The target is a DUF2158 domain-containing protein from Pseudomonadota, possibly just one domain of it. The site of interest spans strands, loops and a short helical stretch, mixing aromatic and aliphatic side chains with charged ones. The binder is a nanobody, numbered sequentially along its chain. All structures and binding effects here are computed, not measured.

Target sequence: MKYADGQQIRLGDRVKLGKDENGKVVCLIEVGEYLPGEDWLYLKEGIMTRFPQFGHIHYKKAEEDLQLIARAGEPPK

Starting nanobody, our initial lead: QVQLVESGGGLVQPGGSLRLSCAASGFTLDDYDLYWVRQAPGKGPEWLSHMFVEYDVTKYTDSVKGRFTISRDNAKNTLYLQMNSLKPDDTAVYYCVARGYERASDSYWGQGTQVTVSS

Folding the sequences together gives this model.
Amino acid sequence: MKYADGQQIRLGDRVKLGKDENGKVVCLIEVGEYLPGEDWLYLKEGIMTRFPQFGHIHYKKAEEDLQLIARAGEPPK
Amino acid sequence: QVQLVESGGGLVQPGGSLRLSCAASGFTLDDYDLYWVRQAPGKGPEWLSHMFVEYDVTKYTDSVKGRFTISRDNAKNTLYLQMNSLKPDDTAVYYCVARGYERASDSYWGQGTQVTVSS
């Protein structure tokens, strides 16, 4: 699954949704990768994200308003 | 227009039970991911329960697991939270939230219902 700009979505990516810039990709469901405590593989497809103000959001496909801010371990641009 | 209306809150003694209702209008609950969230005074939101309707999956946070049960009635287009073994720490405003598949950033919140657990 890729962001609207064509970049690959990766585990641990910091993402924004509108003005909430503190989201994180916590589970890549189709490839079976997840952060500790974030096993969402029961959903079978897509990705799981977590936002402080929105909780968990399940994306079956990337939407234009979901944007990459930084890879895990990299400073935001 | 999408609307969620919570009801069923009130004052209850410790150890008691309440059932919260969340009636939906303007959309069908089957098409949404559904949540119960609570907010106590001076605290951030606590996401208690998730129902991923398409996948028939439910999850609970540890603080309510075994005591609270999320369910729905499609004929009434209503989401429920059964709360058992209530504790003073459960005192909060309880909200239902629906998150659509068309745009995951679109979340619809009810107005909240107050639950107070006190002797």
């Amino acid at each position: 699954m890729k962001y609207a700009d064509g970049q690959q979505i990766r585990l641990g990516d910091r993402v924004k949704l509108g003005k909430d810039e503190n989201g994180k990709v916590v589970c890549l469901i189709e490839v079976g990768e997840y952060l500790p405590g974030e096993d969402w593989l029961y959903l079978k497809e897509g990705i799981m994200t977590r936002f402080p103000q929105f909780g968990h959001i399940h994306y079956k496909k990337a939407e234009e308003d979901l944007q990459l801010i930084a890879r895990a371990g990299e400073p935001p641009k | 227009q999408v609307q969620l209306v919570e009801s069923g809150g009130g004052l209850v003694q410790p150890g008691g039970s309440l059932r919260l209702s969340c009636a939906a209008s303007g959309f069908t609950l089957d098409d949404y991911d559904l949540y119960w969230v609570r907010q106590a005074p001076g605290k951030g939101p606590e996401w208690l329960s998730h129902m991923f309707v398409e996948y028939d999956v439910t999850k609970y946070t540890d603080s309510v697991k075994g005591r609270f049960t999320i369910s729905r009635d499609n004929a009434k287009n209503t989401l429920y939270l059964q709360m058992n073994s209530l504790k003073p720490d459960d005192t909060a405003v309880y909200y239902c939230v629906a998150r659509g598949y068309e745009r995951a950033s679109d979340s619809y919140w009810g107005q909240g219902t107050q639950v107070t657990v006190s002797s």

Do R99F and R103I make the nanobody bind better? Both arginines lie in CDR3 and have no assignable contacts, because the starting design cannot be placed reliably on the target. No, predicted binding is worse. The variant cannot be placed either, so contacts offer no explanation.

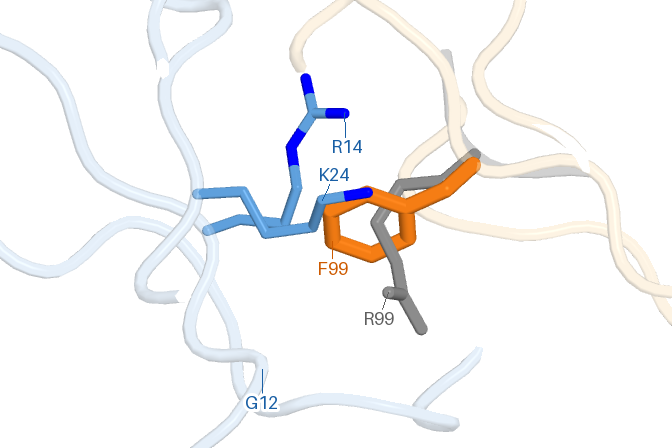
R99F near target Gly12, Arg14 and Lys24, with the old binder laid onto the new pose; close-ups show old side chains gray, new ones orange and target residues blue. Here and below, any dashes link polar atoms that lie close in one sampled model; a bond that most other predictions lack is treated as absent in the text.

Would F52Y, which adds a hydroxyl to a CDR2 ring with no known partner, leave the target bound more firmly? No, it is predicted to be held about as firmly. The docking stays uncertain, and the current lead stands.

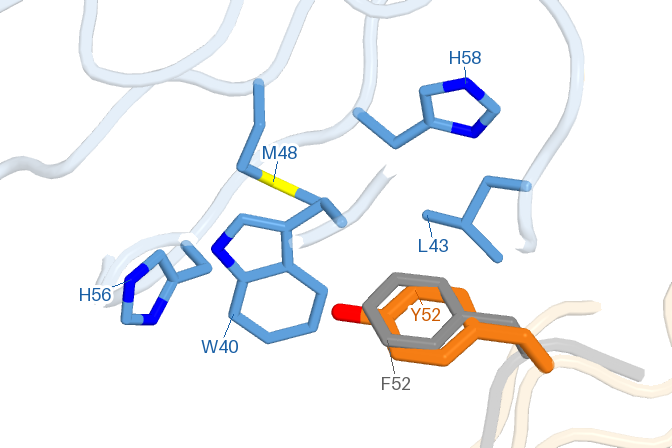
F52Y with target Trp40, Leu43, Met48, His56 and His58.

Do Y35D in CDR1 and S107L in CDR3, again at positions without established contacts, make a weaker binder? Yes, the prediction is weaker. With no dependable pose, neither the added charge nor the added leucine can be blamed.

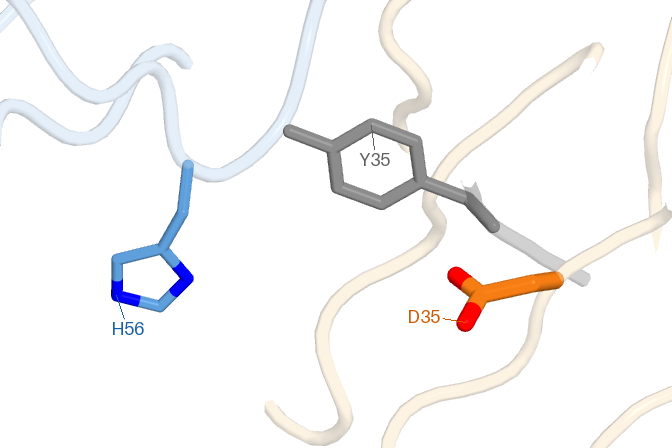
Y35D with target His56.

Which better describes the variant with A104K and S105I, stronger or weaker? Both edits enlarge small CDR3 residues that have no defined partners. It is a stronger predicted binder and becomes the current lead, now with a credible pose. Binder Lys104 lies against target Ile57, Tyr59 and Glu63, and its backbone hydrogen-bonds to that glutamate. Binder Ile105 rests on target Leu17 and Phe54. The longer side chains probably supply nonpolar surface that alanine and serine lacked, though this step cannot divide the credit.

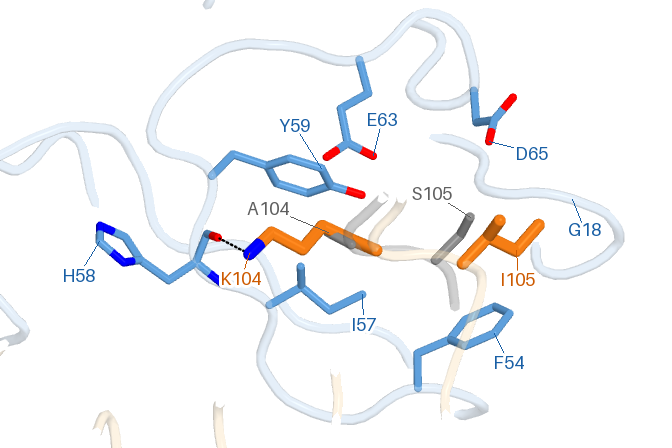
A104K and S105I with target Gly18, Phe54, Ile57, His58, Tyr59, Glu63 and Asp65.

Does binding improve with Y35H and E54D? Binder Tyr35 hydrogen-bonds to the backbone of target His56, while Glu54 in CDR2 forms a salt bridge with target Lys60 and sits near the like-charged Glu45. No, predicted binding falls sharply, and the pose becomes unreliable. Both replacements are shorter, so either may fail to reach its partner.

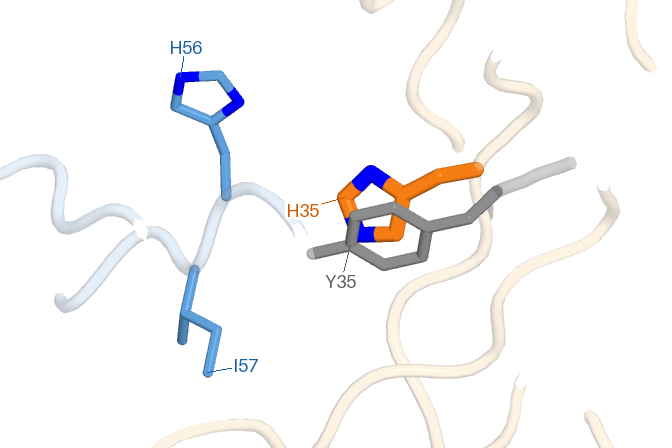
Y35H with target His56 and Ile57.

Is the target held more firmly after R99Q and R103G? Binder Arg99 hydrogen-bonds to the backbone of target Phe54 and leans on Phe54 and Ile57; binder Arg103 pairs with target Asp65. No, far less firmly in the model, with no trustworthy placement. Glycine cannot form the salt bridge and glutamine has less reach than arginine, so both edits could contribute.

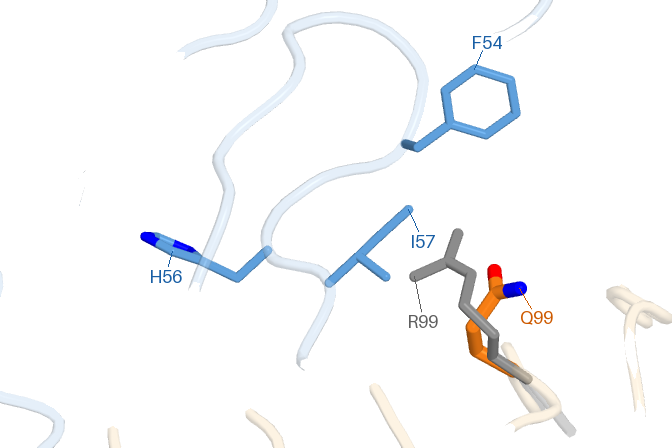
R99Q laid onto the earlier design's pose, with target Phe54, His56 and Ile57.

Do K59G and I105R weaken the binder? Its Lys59, in CDR2, contacts target Trp40 and Tyr42 and hydrogen-bonds to the latter, while its Ile105 covers target Leu17 and Phe54. Yes, it is predicted to be much weaker and no longer docks convincingly. Plausibly, glycine leaves the aromatic rings uncovered, and arginine brings charge to a greasy patch.

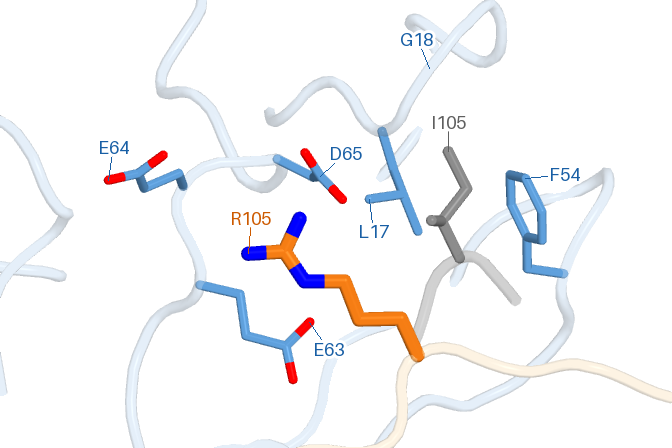
I105R laid onto the earlier design's pose, with target Leu17, Gly18, Phe54, Glu63, Glu64 and Asp65.

Is the H50F variant stronger or weaker than the current lead? Binder His50, in CDR2, nestles against target Trp40 and His56. It is a much weaker one by prediction, without a settled pose. This lone edit shows that an aromatic ring is not enough: histidine's smaller size or its polar nitrogens may matter.

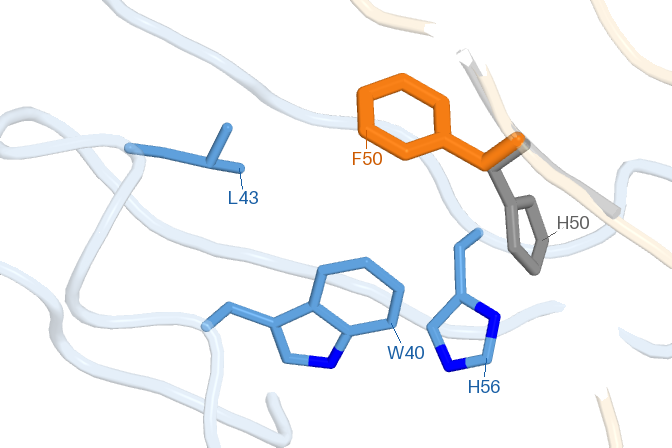
H50F laid onto the earlier design's pose, with target Trp40, Leu43 and His56.

Do Y55S and I105S give better binding? Binder Tyr55, in CDR2, touches target Leu43, His58 and Lys60 and hydrogen-bonds to Glu45; binder Ile105 still meets target Leu17 and Phe54. No, computed binding is far worse, and the placement is lost. Two small serines probably remove too much packing surface.

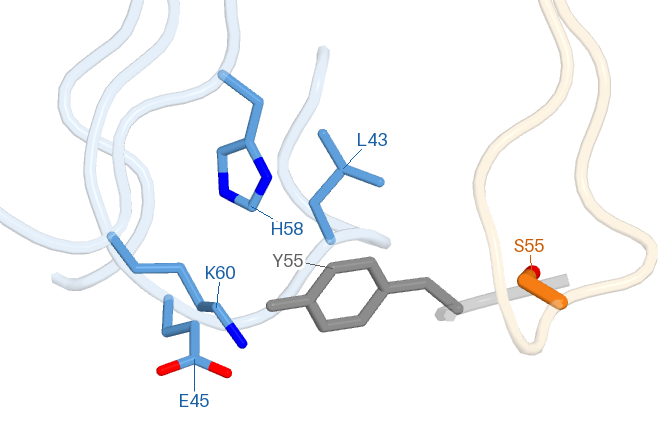
Y55S laid onto the earlier design's pose, with target Leu43, Glu45, His58 and Lys60.

Does G100N, at a CDR3 glycine with no steady target contact, tighten the grip? Yes, the target is predicted to be bound more firmly, and this becomes the current lead. Asn100 makes no steady contact either, but others shift. Binder Lys104 gains a salt bridge with target Glu63, binder Glu54 settles against target Lys60, and binder Tyr55 hydrogen-bonds to the backbone of target Leu43. Meanwhile binder His50, Phe52 and Val57 lose their packing with target His56, Trp40 and Leu43, respectively. The benefit seems indirect, perhaps because replacing a flexible glycine steadies the loop.

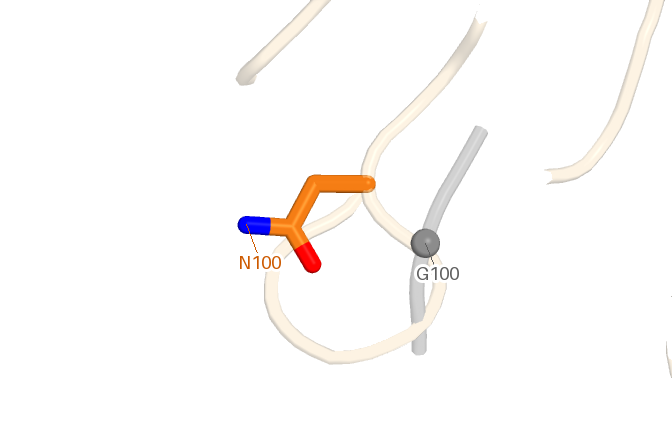
G100N, with no target residue close enough to draw.

Do E54D and I105R make this a weaker binder? Binder Glu54 touches and pairs with target Lys60, and binder Ile105 now contacts target Asp65 as well as Leu17 and Phe54. Yes, much weaker in the prediction, with no reliable docking. The nearby aspartate might seem to invite arginine, but the patch may need a hydrophobic partner. The shortened acid at binder position 54 could equally be responsible.

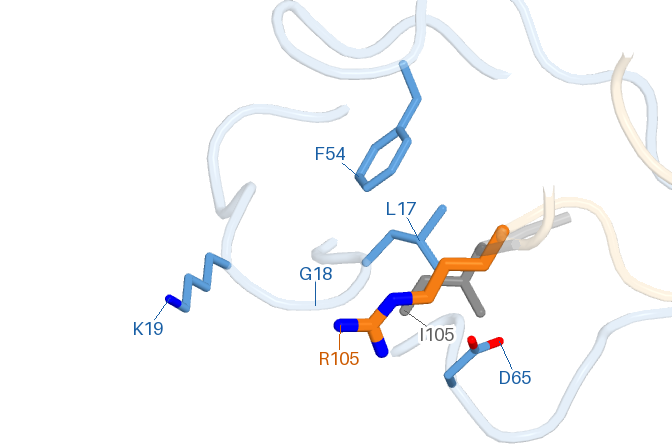
I105R with target Leu17, Gly18, Lys19, Phe54 and Asp65.

Stronger or weaker: which describes K104N? Binder Lys104 lies along target Ile57, Tyr59 and Glu63, holding the glutamate by both a salt bridge and a backbone hydrogen bond. The model says far weaker, and the pose is no longer credible. Asparagine lacks both the long hydrocarbon stem and the charge, which likely explains the loss.

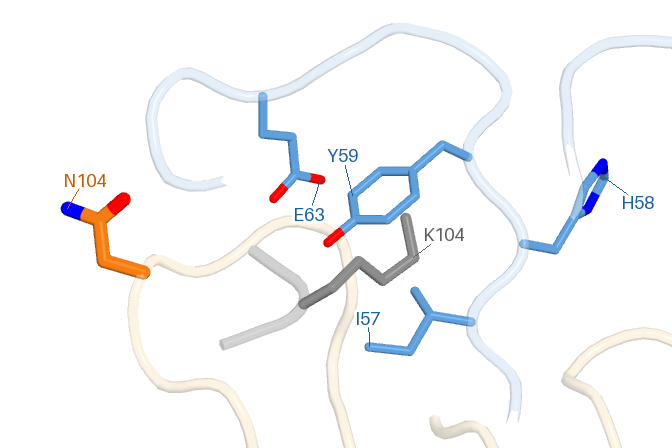
K104N laid onto the earlier design's pose, with target Ile57, His58, Tyr59 and Glu63.

Do H50N and R99L help the nanobody bind? Its His50 touches target Trp40, and its Arg99 keeps the backbone bond to target Phe54 and the packing with Phe54 and Ile57. No, predicted binding drops steeply, leaving the placement uncertain. Asparagine gives up the ring, and leucine's side chain cannot hydrogen-bond; either loss may matter.

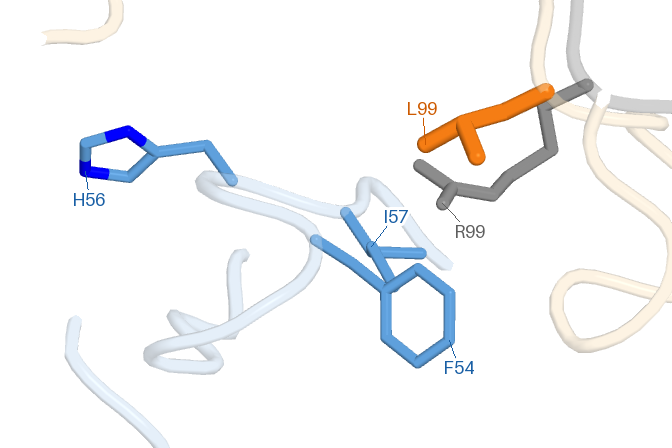
R99L with target Phe54, His56 and Ile57.

Would R99G alone, removing the side chain that meets target Phe54 and Ile57, leave the target more firmly bound? No, far less firmly by computation, with no dependable pose. This step isolates binder Arg99, whose packing and hydrogen bond appear important, although glycine may also loosen the loop.

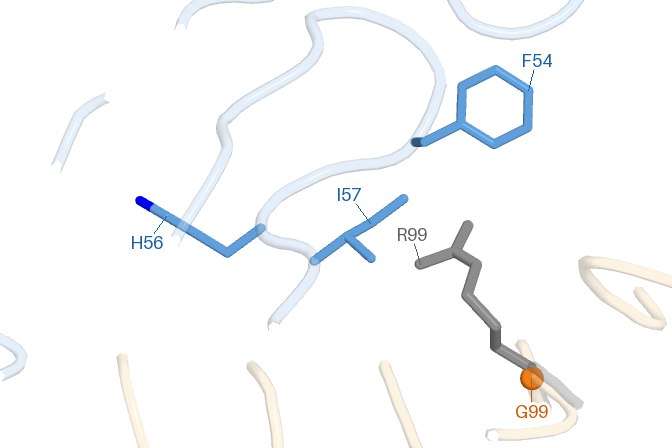
R99G laid onto the earlier design's pose, with target Phe54, His56 and Ile57.

Do K59Y and Y101I weaken binding? Binder Lys59 contacts target Trp40 and Tyr42 and now hydrogen-bonds to the backbone of Asp39, while binder Tyr101, in CDR3, only grazes target Lys60 and Glu63. No, the variant is a stronger predicted binder and becomes the current lead. The binder's new Tyr59 lies against target Trp40 and His56, and its Ile101 just brushes target Glu63. Binder His50 regains target His56, and binder Phe52 picks up target His58 as binder Tyr55 releases it. A ring among the target's rings is a plausible reason, but the edits were not tested separately.

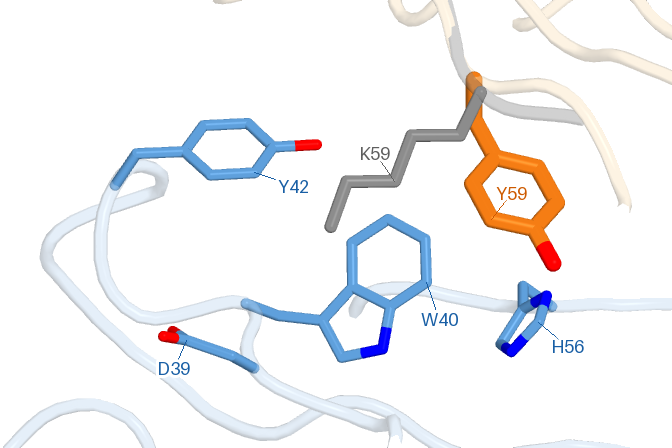
K59Y with target Asp39, Trp40, Tyr42 and His56.

Which fits the variant with R99I and K104R, stronger or weaker? Binder Arg99 still engages target Phe54 and Ile57. Binder Lys104 contacts target Ile57, Tyr59 and Glu63, with hydrogen bonds to Glu63 and the His58 backbone. It is predicted to be much weaker and cannot be placed with confidence. Losing Arg99 may be enough to explain this, so whether arginine can serve at position 104 stays open.

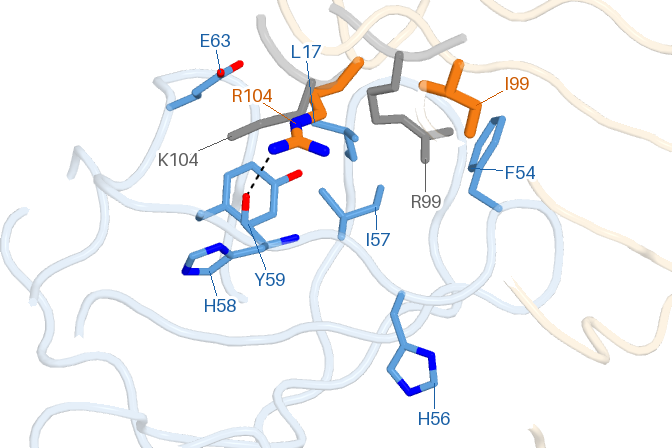
K104R and R99I with target Leu17, Phe54, His56, Ile57, His58, Tyr59 and Glu63.

The best design carries K59Y, G100N, Y101I, A104K and S105I. It is predicted to bind far better than the start, with moderate confidence in the modelled interface.

Final sequence: QVQLVESGGGLVQPGGSLRLSCAASGFTLDDYDLYWVRQAPGKGPEWLSHMFVEYDVTYYTDSVKGRFTISRDNAKNTLYLQMNSLKPDDTAVYYCVARNIERKIDSYWGQGTQVTVSS

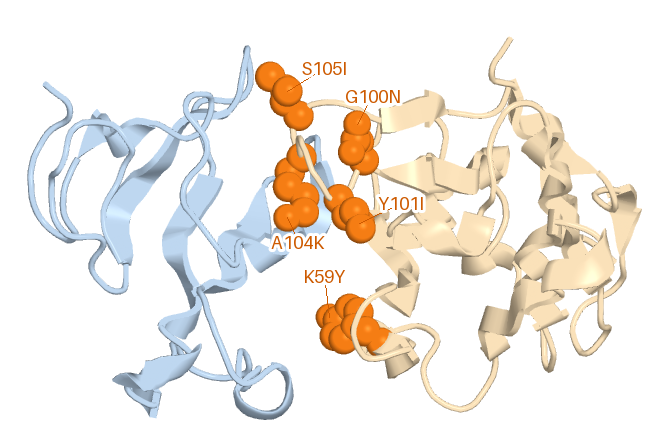
The final complex, with the target pale blue, the binder pale orange and side chains that differ from the start as orange spheres.

The predictions favor long, positively charged CDR3 side chains that combine packing with polar bonds: Arg99 against target Phe54 and Ile57, and Lys104 along target Ile57, Tyr59 and Glu63. Single edits support both. They also favor histidine at binder position 50, facing target Trp40 and His56, and asparagine over glycine at position 100.

On evidence from paired edits, the predictions favor hydrophobic Ile105 over target Leu17 and Phe54, aromatic Tyr59 beside target Trp40, and keeping the salt bridges from binder Arg103 to target Asp65 and from binder Glu54 to target Lys60. Binder Tyr35 and Tyr55 reach the target's backbone, as does framework Trp47, which was never edited and also covers target Gln53 to Gly55. The changes to avoid, by these predictions, are shortening the contacting side chains, replacing Arg99, putting phenylalanine at position 50, and probably placing a polar or charged residue at position 105.